# Replacements in a nanobody against a UPF0122 protein

The target is the UPF0122 protein from Fusobacterium animalis.

Target sequence: MILDKFVEIANLFEIYSSLLSEKQKEYLEDHFENDLSLSEIAKNNNVSRQAIYDNIKRGIALLYDYEDKLKFYQIKKT

Starting nanobody, numbered sequentially: QVQLQESGGGLVQPGGSLRLSCAASGTDDGMLFAGWYRQAPGKERELVASIDMRSSPEYAESVEGRFTISRDNVKNTLYLQMNSLKPEDTAMYYCRDFLEDSWGQGTQVTVSS

A model of the two together, with the target as the first chain:
Amino acid sequence: MILDKFVEIANLFEIYSSLLSEKQKEYLEDHFENDLSLSEIAKNNNVSRQAIYDNIKRGIALLYDYEDKLKFYQIKKT
Amino acid sequence: QVQLQESGGGLVQPGGSLRLSCAASGTDDGMLFAGWYRQAPGKERELVASIDMRSSPEYAESVEGRFTISRDNVKNTLYLQMNSLKPEDTAMYYCRDFLEDSWGQGTQVTVSS
């Protein structure tokens, strides 16, 4: 279920968030931890929705890249 | 603004196949988390298949083994290959971008003899 993927992202964020840029960390936390929509994040930061989307996309890609290399989430699950 | 346009629906006999497409426009970055929903008359819209940014698919039990979701990041297009179609697969099929929380207009799939 796609909701399980969002839980997975939240877990990866918990493990790897210190490796992200401050903006990536902030926007991911807002969206996945604090349940803000992309539009709400954009309004709060006075930037376009597209800028928020692009930042979140890059942050998620980095989380998965770190997990591909380090496997800390896979180890935690076992 | 991201806009989603489904295509590929139609009338098909039981056991037949269709390939649905969902073209995303208004962004160059593709769909990180996307899925196909369907809604039969008088029923709630249900998630049929989803795919994450790592191209890992998930399927509803009713379609597993018969449907295949895929994504072409170069074309910003999401696909649903539907094989071994059954009358109960008859529905309006919608594409969704979960991160943008946006939907397409839908494409009708009708499976009847």

All structures and outcomes here are computed predictions, not measurements, and real binding may differ.

## p.Ile51Gly + p.Asp97Ser

Problem: In the binder, Ile51 (CDR2) has no stable target contact, and Asp97 (CDR3) grazes target Tyr53. Does this mutant improve predicted binding?

Solution: No, it is a regression, and the starting design remains the baseline. The mutant has no reliable placement on the target, so contacts cannot explain why.

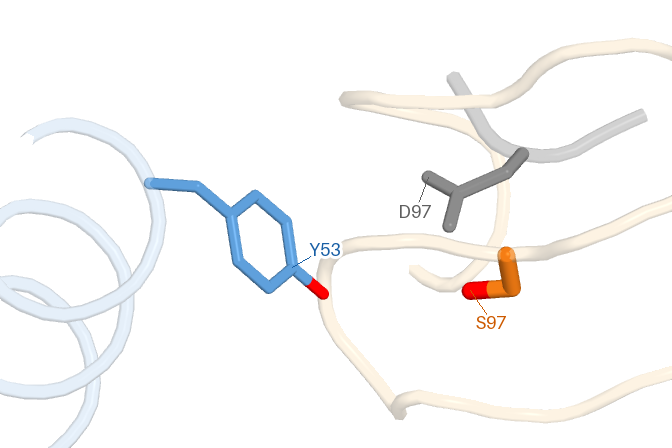
p.Asp97Ser beside target Tyr53, with the old side chain gray, the new one orange and target residues blue. These views use one predicted model apiece and draw its polar contacts as dashes; some don't hold up in repeat predictions, and the text doesn't count them.

## p.Phe33Ser + p.Arg54Lys + p.Leu99Lys

Problem: Binder Phe33 (CDR1) rests against target Ile2, Lys5, Phe6 and Ile9. Arg54 (CDR2) meets target Tyr64 and Asp68, and Leu99 (CDR3) covers target Tyr53 and Ile56. Should these replacements enter affinity maturation?

Solution: No; they are predicted to undermine binding, and no dependable complex emerges. Losing two hydrophobic side chains from largely nonpolar surfaces is a plausible cause, though neither loss is isolated.

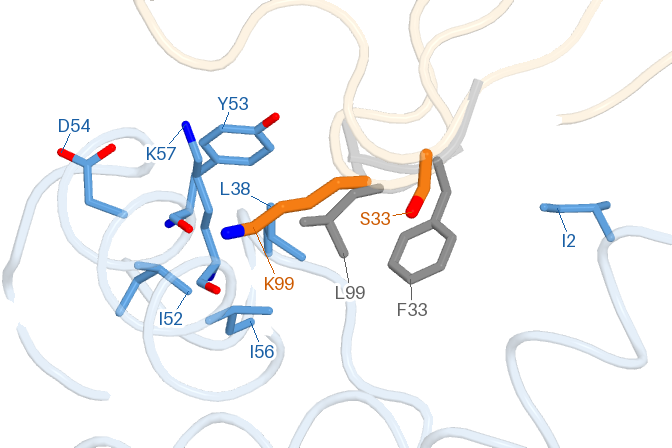
p.Phe33Ser + p.Leu99Lys overlaid on the baseline pose, with target Ile2, Tyr53 and Ile56.

## p.Ser50Met + p.Asp97Tyr

Problem: Binder Ser50 (CDR2) touches target Ile2, while Asp97 skims target Tyr53. Which is predicted to bind more tightly, mutant or baseline?

Solution: The baseline. The mutant's position is uncertain; both new side chains are larger and may crowd the interface.

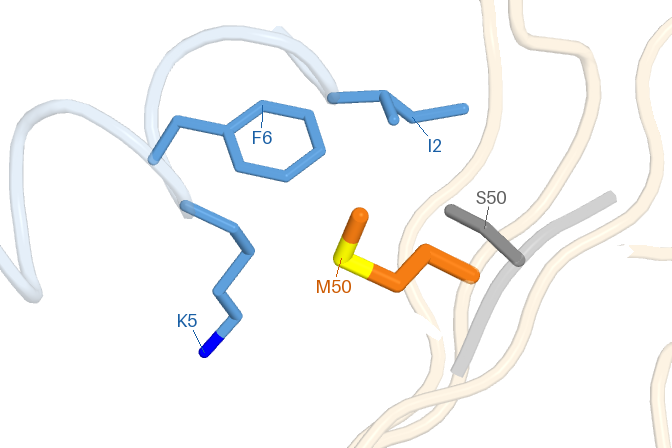
p.Ser50Met with target Ile2, Lys5 and Phe6.

## p.Asp52Glu + p.Glu58Lys

Problem: Asp52 and Glu58 in CDR2 both form salt bridges with target Lys5, and Asp52 lies near the like-charged target Glu8. What do the replacements do to predicted affinity?

Solution: They lower it, leaving the docking unresolved. A lysine facing target Lys5 could be repelled, but the longer acid at binder position 52 may also matter.

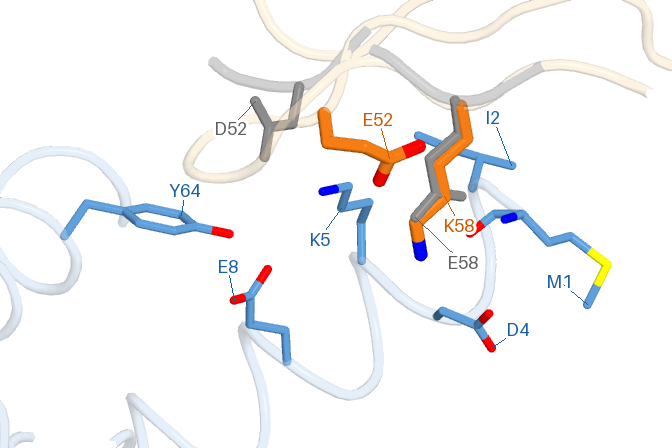
p.Asp52Glu + p.Glu58Lys overlaid on the baseline pose, with target Lys5 and Glu8.

## p.Asp29Gly + p.Phe98Trp

Problem: Asp29 (CDR1) sits near another acid, target Asp54, and Phe98 (CDR3) leans on target Ile2. Is this mutant likely to be stickier?

Solution: No, predicted binding is about the same, so the baseline stays. Gly29 makes a backbone hydrogen bond to target Lys57, and Trp98 spans target Ile2, Lys5 and Phe6. Packing grows elsewhere too, but binder Phe33 leaves target Phe6, so gains and losses may cancel.

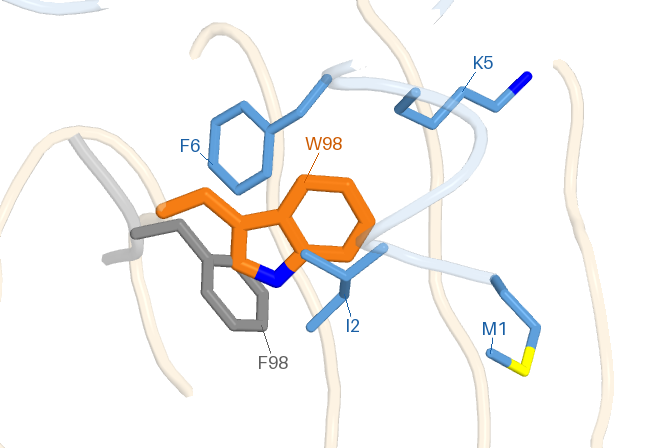
p.Phe98Trp with target Ile2, Lys5 and Phe6.

## p.Gly30Arg + p.Asp97Gly + p.Phe98Leu

Problem: Gly30 (CDR1) brushes target Tyr53 and Lys57, Asp97 grazes that tyrosine, and Phe98 contacts target Ile2. Does the mutant retain less predicted affinity than the baseline?

Solution: Yes, it retains less, with no trustworthy pose. Removing one glycine and adding another may reshape the loops, though the cause is unresolved.

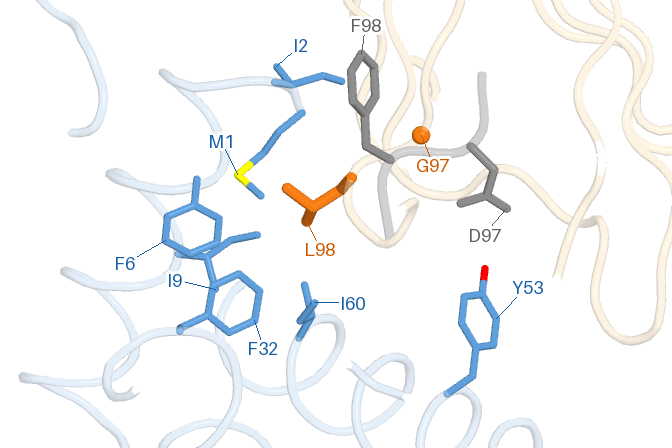
p.Asp97Gly + p.Phe98Leu with target Ile2, Phe6 and Tyr53.

## p.Leu32Tyr

Problem: Leu32 (CDR1) lies along target Lys57. Does tyrosine improve predicted binding?

Solution: No; it is about level and is not kept. Tyr32 still meets target Lys57, while binder Phe33 loses target Phe6. The ring apparently adds little to what leucine offers the lysine's hydrocarbon stem.

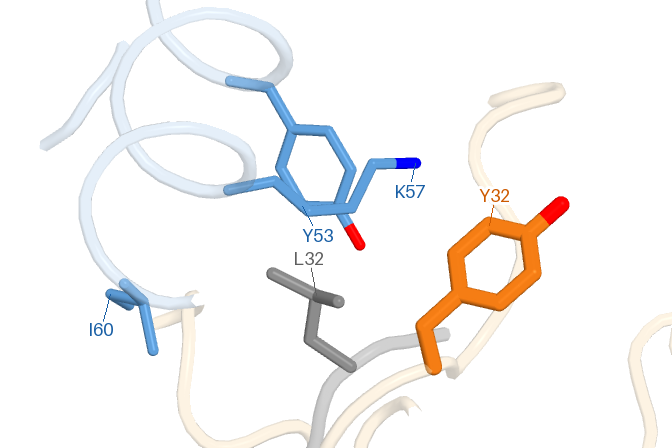
p.Leu32Tyr with target Tyr53, Lys57 and Ile60.

## p.Ile51Val + p.Asp97Phe

Problem: Binder Ile51 lacks a lasting target contact, and Asp97 only skims target Tyr53. Should this pair enter affinity maturation?

Solution: No; it appears to weaken computed binding, and placement is unreliable. Every mutant replacing Asp97 has fared worse, hinting that aspartate matters, but each also carries other replacements.

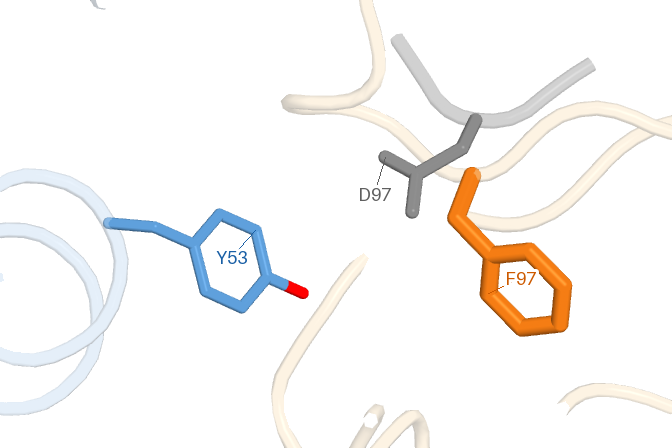
p.Asp97Phe beside target Tyr53.

## p.Thr27Ser

Problem: Thr27 (CDR1) lightly touches target Gln50 and Tyr53. Which is expected to bind more tightly, mutant or baseline?

Solution: Neither; they look equivalent, and threonine stays. Ser27 grazes only target Gln50, and binder Phe33 slips off target Lys5. Threonine's methyl group probably contributes little here.

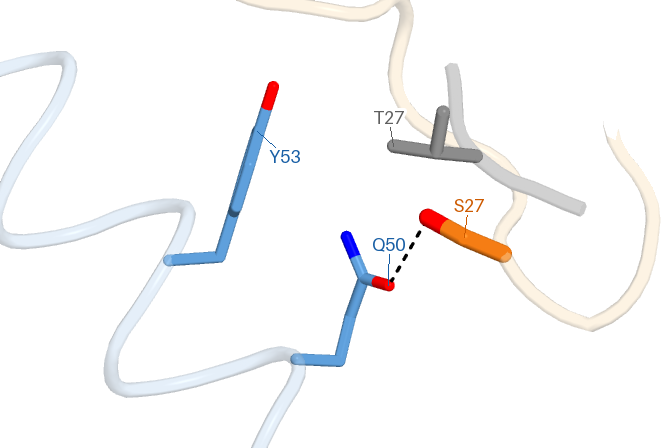
p.Thr27Ser with target Gln50 and Tyr53.

## p.Thr27Val + p.Leu32Ile + p.Leu99Ile

Problem: In the binder, Thr27 brushes target Gln50 and Tyr53, Leu32 meets target Lys57, and Leu99 covers target Tyr53 and Ile56. What happens to predicted affinity?

Solution: It rises, and this mutant becomes the baseline. The binder shifts: Val27 grazes target Arg49, Ile32 keeps target Lys57, and Ile99 contacts target Tyr53 and Lys57, with a backbone hydrogen bond to target His31. Binder Asp29 gains a backbone hydrogen bond to target Tyr53, and binder Arg96 a salt bridge to target Asp4, while Asp52 releases target Lys5. The β-branched, nonpolar side chains may seat the loops better, but none earns individual credit.

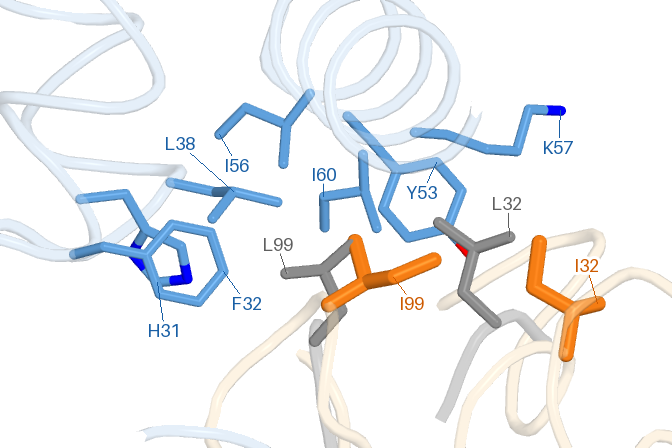
p.Leu32Ile + p.Leu99Ile with target His31, Tyr53 and Lys57.

## p.Ser50Thr + p.Arg54Pro

Problem: Binder Ser50 now touches target Lys5, and Arg54 pairs with target Asp68. Is this mutant likely to be stickier?

Solution: No, it is predicted to be far less sticky, with no settled pose. Proline removes a long, charged side chain and may distort CDR2; threonine's share is unknown.

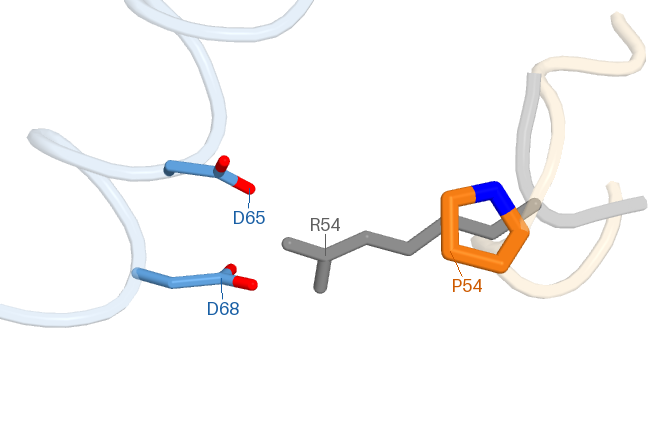
p.Arg54Pro overlaid on the baseline pose, with target Asp65 and Asp68.

## p.Met31Phe + p.Glu100Asn

Problem: Met31 (CDR1) has no consistent target contact. Glu100 (CDR3) forms a salt bridge with target Arg49 and rests on target Tyr53. Does the mutant retain less predicted affinity?

Solution: Yes, it retains less. Its placement is too uncertain to show why; a bulky ring might disturb CDR1, so the lost charge need not be responsible.

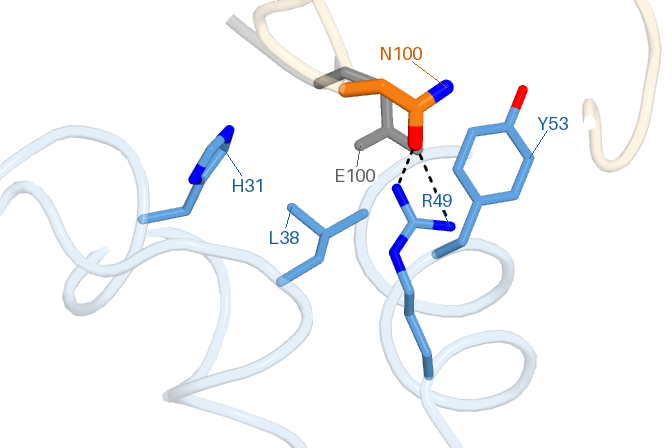
p.Glu100Asn with target Arg49 and Tyr53.

## p.Arg54Val

Problem: Binder Arg54 forms a salt bridge with target Asp68. Does valine improve predicted binding?

Solution: No, it is a regression, without a credible docking. A short, branched, neutral side chain probably suits this acidic stretch of helix less than a long, positive one.

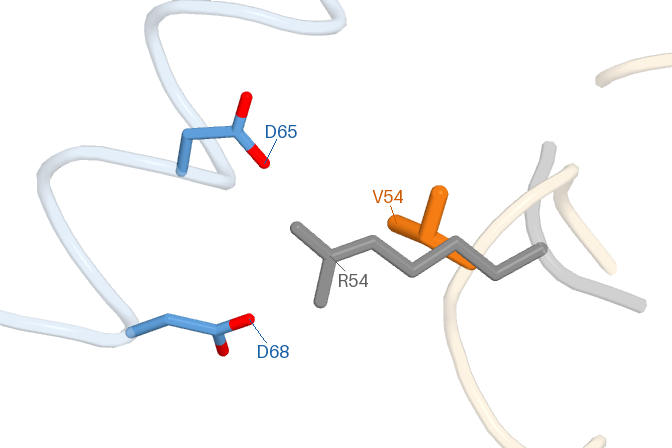
p.Arg54Val overlaid on the baseline pose, with target Asp65 and Asp68.

## p.Ile32Trp + p.Ile99Gln

Problem: Binder Ile32 and Ile99 both press against target Lys57, and Ile99 also engages target Tyr53 and His31. Should this pair enter affinity maturation?

Solution: No; it severely undermines predicted binding, and no clear arrangement emerges. Tryptophan may be too bulky, glutamine too polar for this helix face, or both.

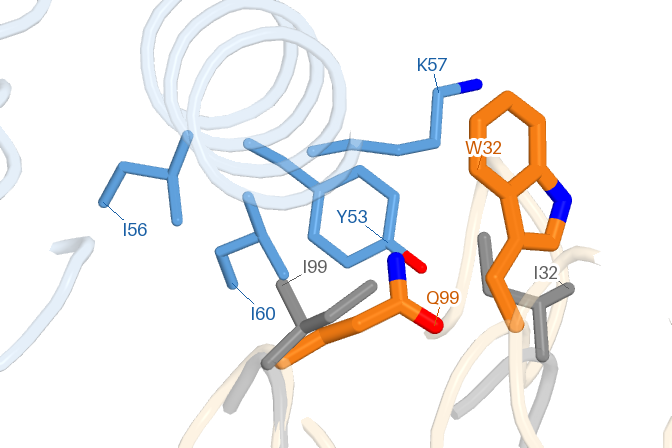
p.Ile32Trp + p.Ile99Gln overlaid on the baseline pose, with target Tyr53, Ile56, Lys57 and Ile60.

## p.Ile99Leu + p.Glu100Asp

Problem: Binder Ile99 contacts target His31, Tyr53 and Lys57, while Glu100 engages target Arg49 and Tyr53. Which is predicted to bind more tightly, mutant or baseline?

Solution: The mutant, which becomes the baseline. In a shifted pose, Leu99 nestles against target Tyr53, Ile56 and Ile60. Asp100 keeps glutamate's contacts and adds a backbone hydrogen bond to target Arg49. Binder Val2 and Val27 now reach target Tyr53 as Asp29 leaves it. Together, the replacements may fit CDR3 more snugly along the helix.

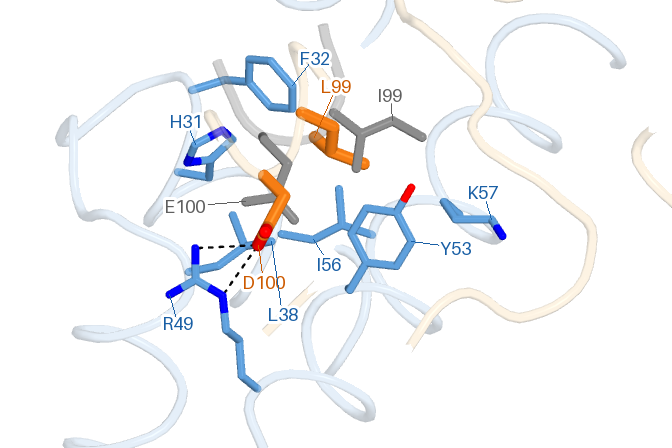
p.Ile99Leu + p.Glu100Asp with target Arg49, Tyr53 and Ile56.

## p.Asp100Ala

Problem: Binder Asp100 holds target Arg49 through a salt bridge and a backbone hydrogen bond, and touches target Tyr53. What does alanine do to predicted affinity?

Solution: It raises it, and is carried forward. Ala100 loses the salt bridge but keeps the other contacts, and binder Asp28 no longer sits close to the like-charged target Asp54. The acid at position 100 may have cost more to strip of water than its salt bridge repaid.

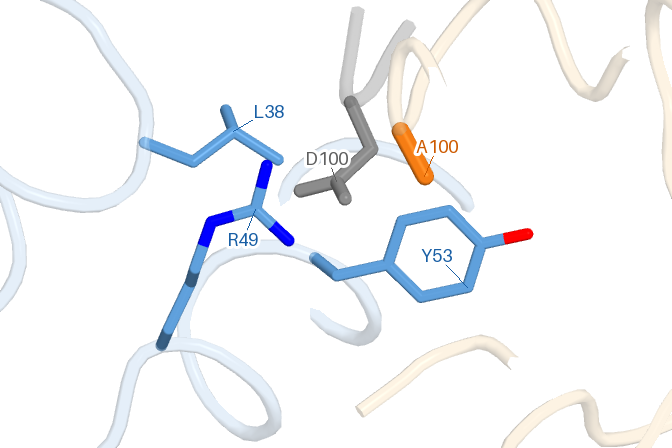
p.Asp100Ala with target Leu38, Arg49 and Tyr53.

## p.Arg54Lys

Problem: Binder Arg54 lies against target Tyr64 and pairs with target Asp68. Is lysine likely to make the binder stickier?

Solution: No, predicted binding is essentially unchanged, and arginine stays. Lys54 keeps the tyrosine contact without the salt bridge, suggesting that length, and perhaps positive charge, matter more than that particular pairing.

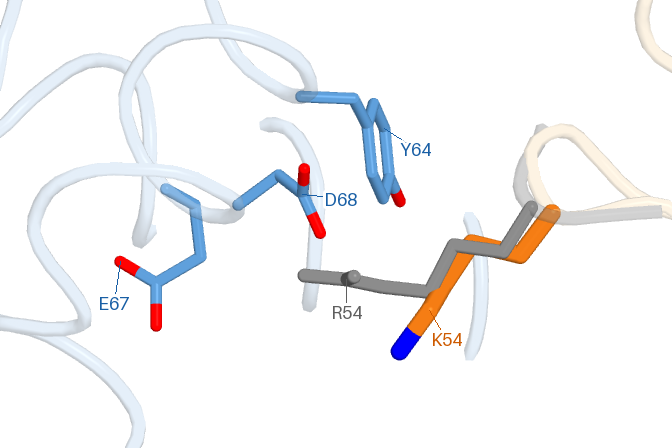
p.Arg54Lys with target Tyr64, Glu67 and Asp68.

## p.Gly26Gln + p.Met53Trp + p.Glu58Gly

Problem: Gly26 (CDR1) makes a backbone hydrogen bond to target Gln50, and Met53 (CDR2) contacts target Ile9 and Tyr64. Glu58 bonds to the backbone of target Met1 and pairs with target Lys5. Does the mutant retain less predicted affinity?

Solution: Yes, far less. Gln26 preserves the backbone bond, Trp53 trades target Ile9 for Ala61 while keeping Tyr64, and Gly58 merely grazes target Met1. An ill-fitting indole or a glycine-loosened CDR2 could be responsible.

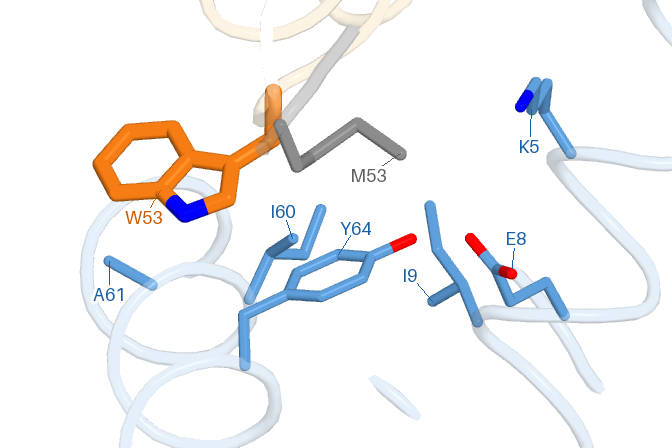
p.Met53Trp with target Ile9, Ala61 and Tyr64.

## p.Gly26His + p.Glu58Asp

Problem: Binder Gly26 bonds to target Gln50, and Glu58 to target Met1 and Lys5. Does this mutant improve predicted binding?

Solution: Yes, it is an improvement, and both replacements are kept. His26 retains the backbone hydrogen bond, while Asp58 loses the salt bridge and only brushes target Met1. These contacts do not explain the gain.

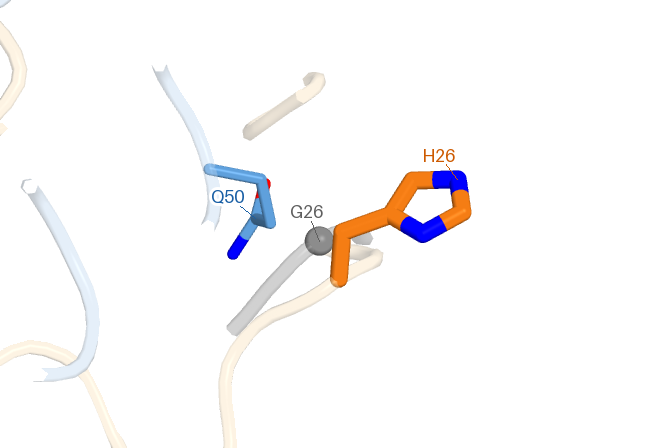
p.Gly26His beside target Gln50.

## p.Gly26His + p.Thr27Val + p.Leu32Ile + p.Glu58Asp + p.Glu100Ala

The best design overall carries these replacements, has a confidently modelled interface and is predicted to bind far better than the start.

Final sequence: QVQLQESGGGLVQPGGSLRLSCAASHVDDGMIFAGWYRQAPGKERELVASIDMRSSPDYAESVEGRFTISRDNVKNTLYLQMNSLKPEDTAMYYCRDFLADSWGQGTQVTVSS

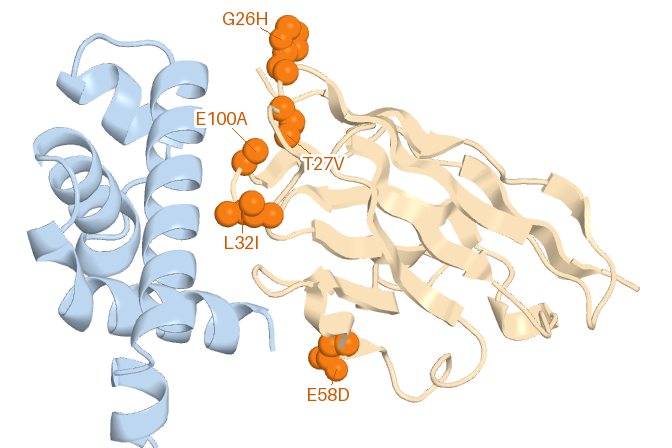
The final complex, with the target pale blue, the binder pale orange and side chains that differ from the start as orange spheres.

The predictions favor hydrophobic coverage of two target surfaces. Binder Phe33, Leu47 and Phe98 gather around target Ile2, with Phe33 extending to target Lys5 and Phe6. Aliphatic Ile32 and Leu99 cover the helix bearing target Tyr53, Ile56, Lys57 and Ile60, and flexible Met53 spans target Ile9 and Tyr64.

Around this core, they favor backbone hydrogen bonds to target Arg49, Gln50 and Lys57, a small neutral residue at binder position 100, and a long, positive one at 54. Binder Asp52 pairs with target Lys5 and Asp97 hydrogen-bonds to target Tyr53; both seem worth keeping, though neither is tested alone.

The predictions disfavor valine at binder position 54. With less certainty, because the replacements come in combinations, they also argue against proline at 54, polar residues at 33 or 99, tryptophan at 32 or 53, and lysine or glycine at 58.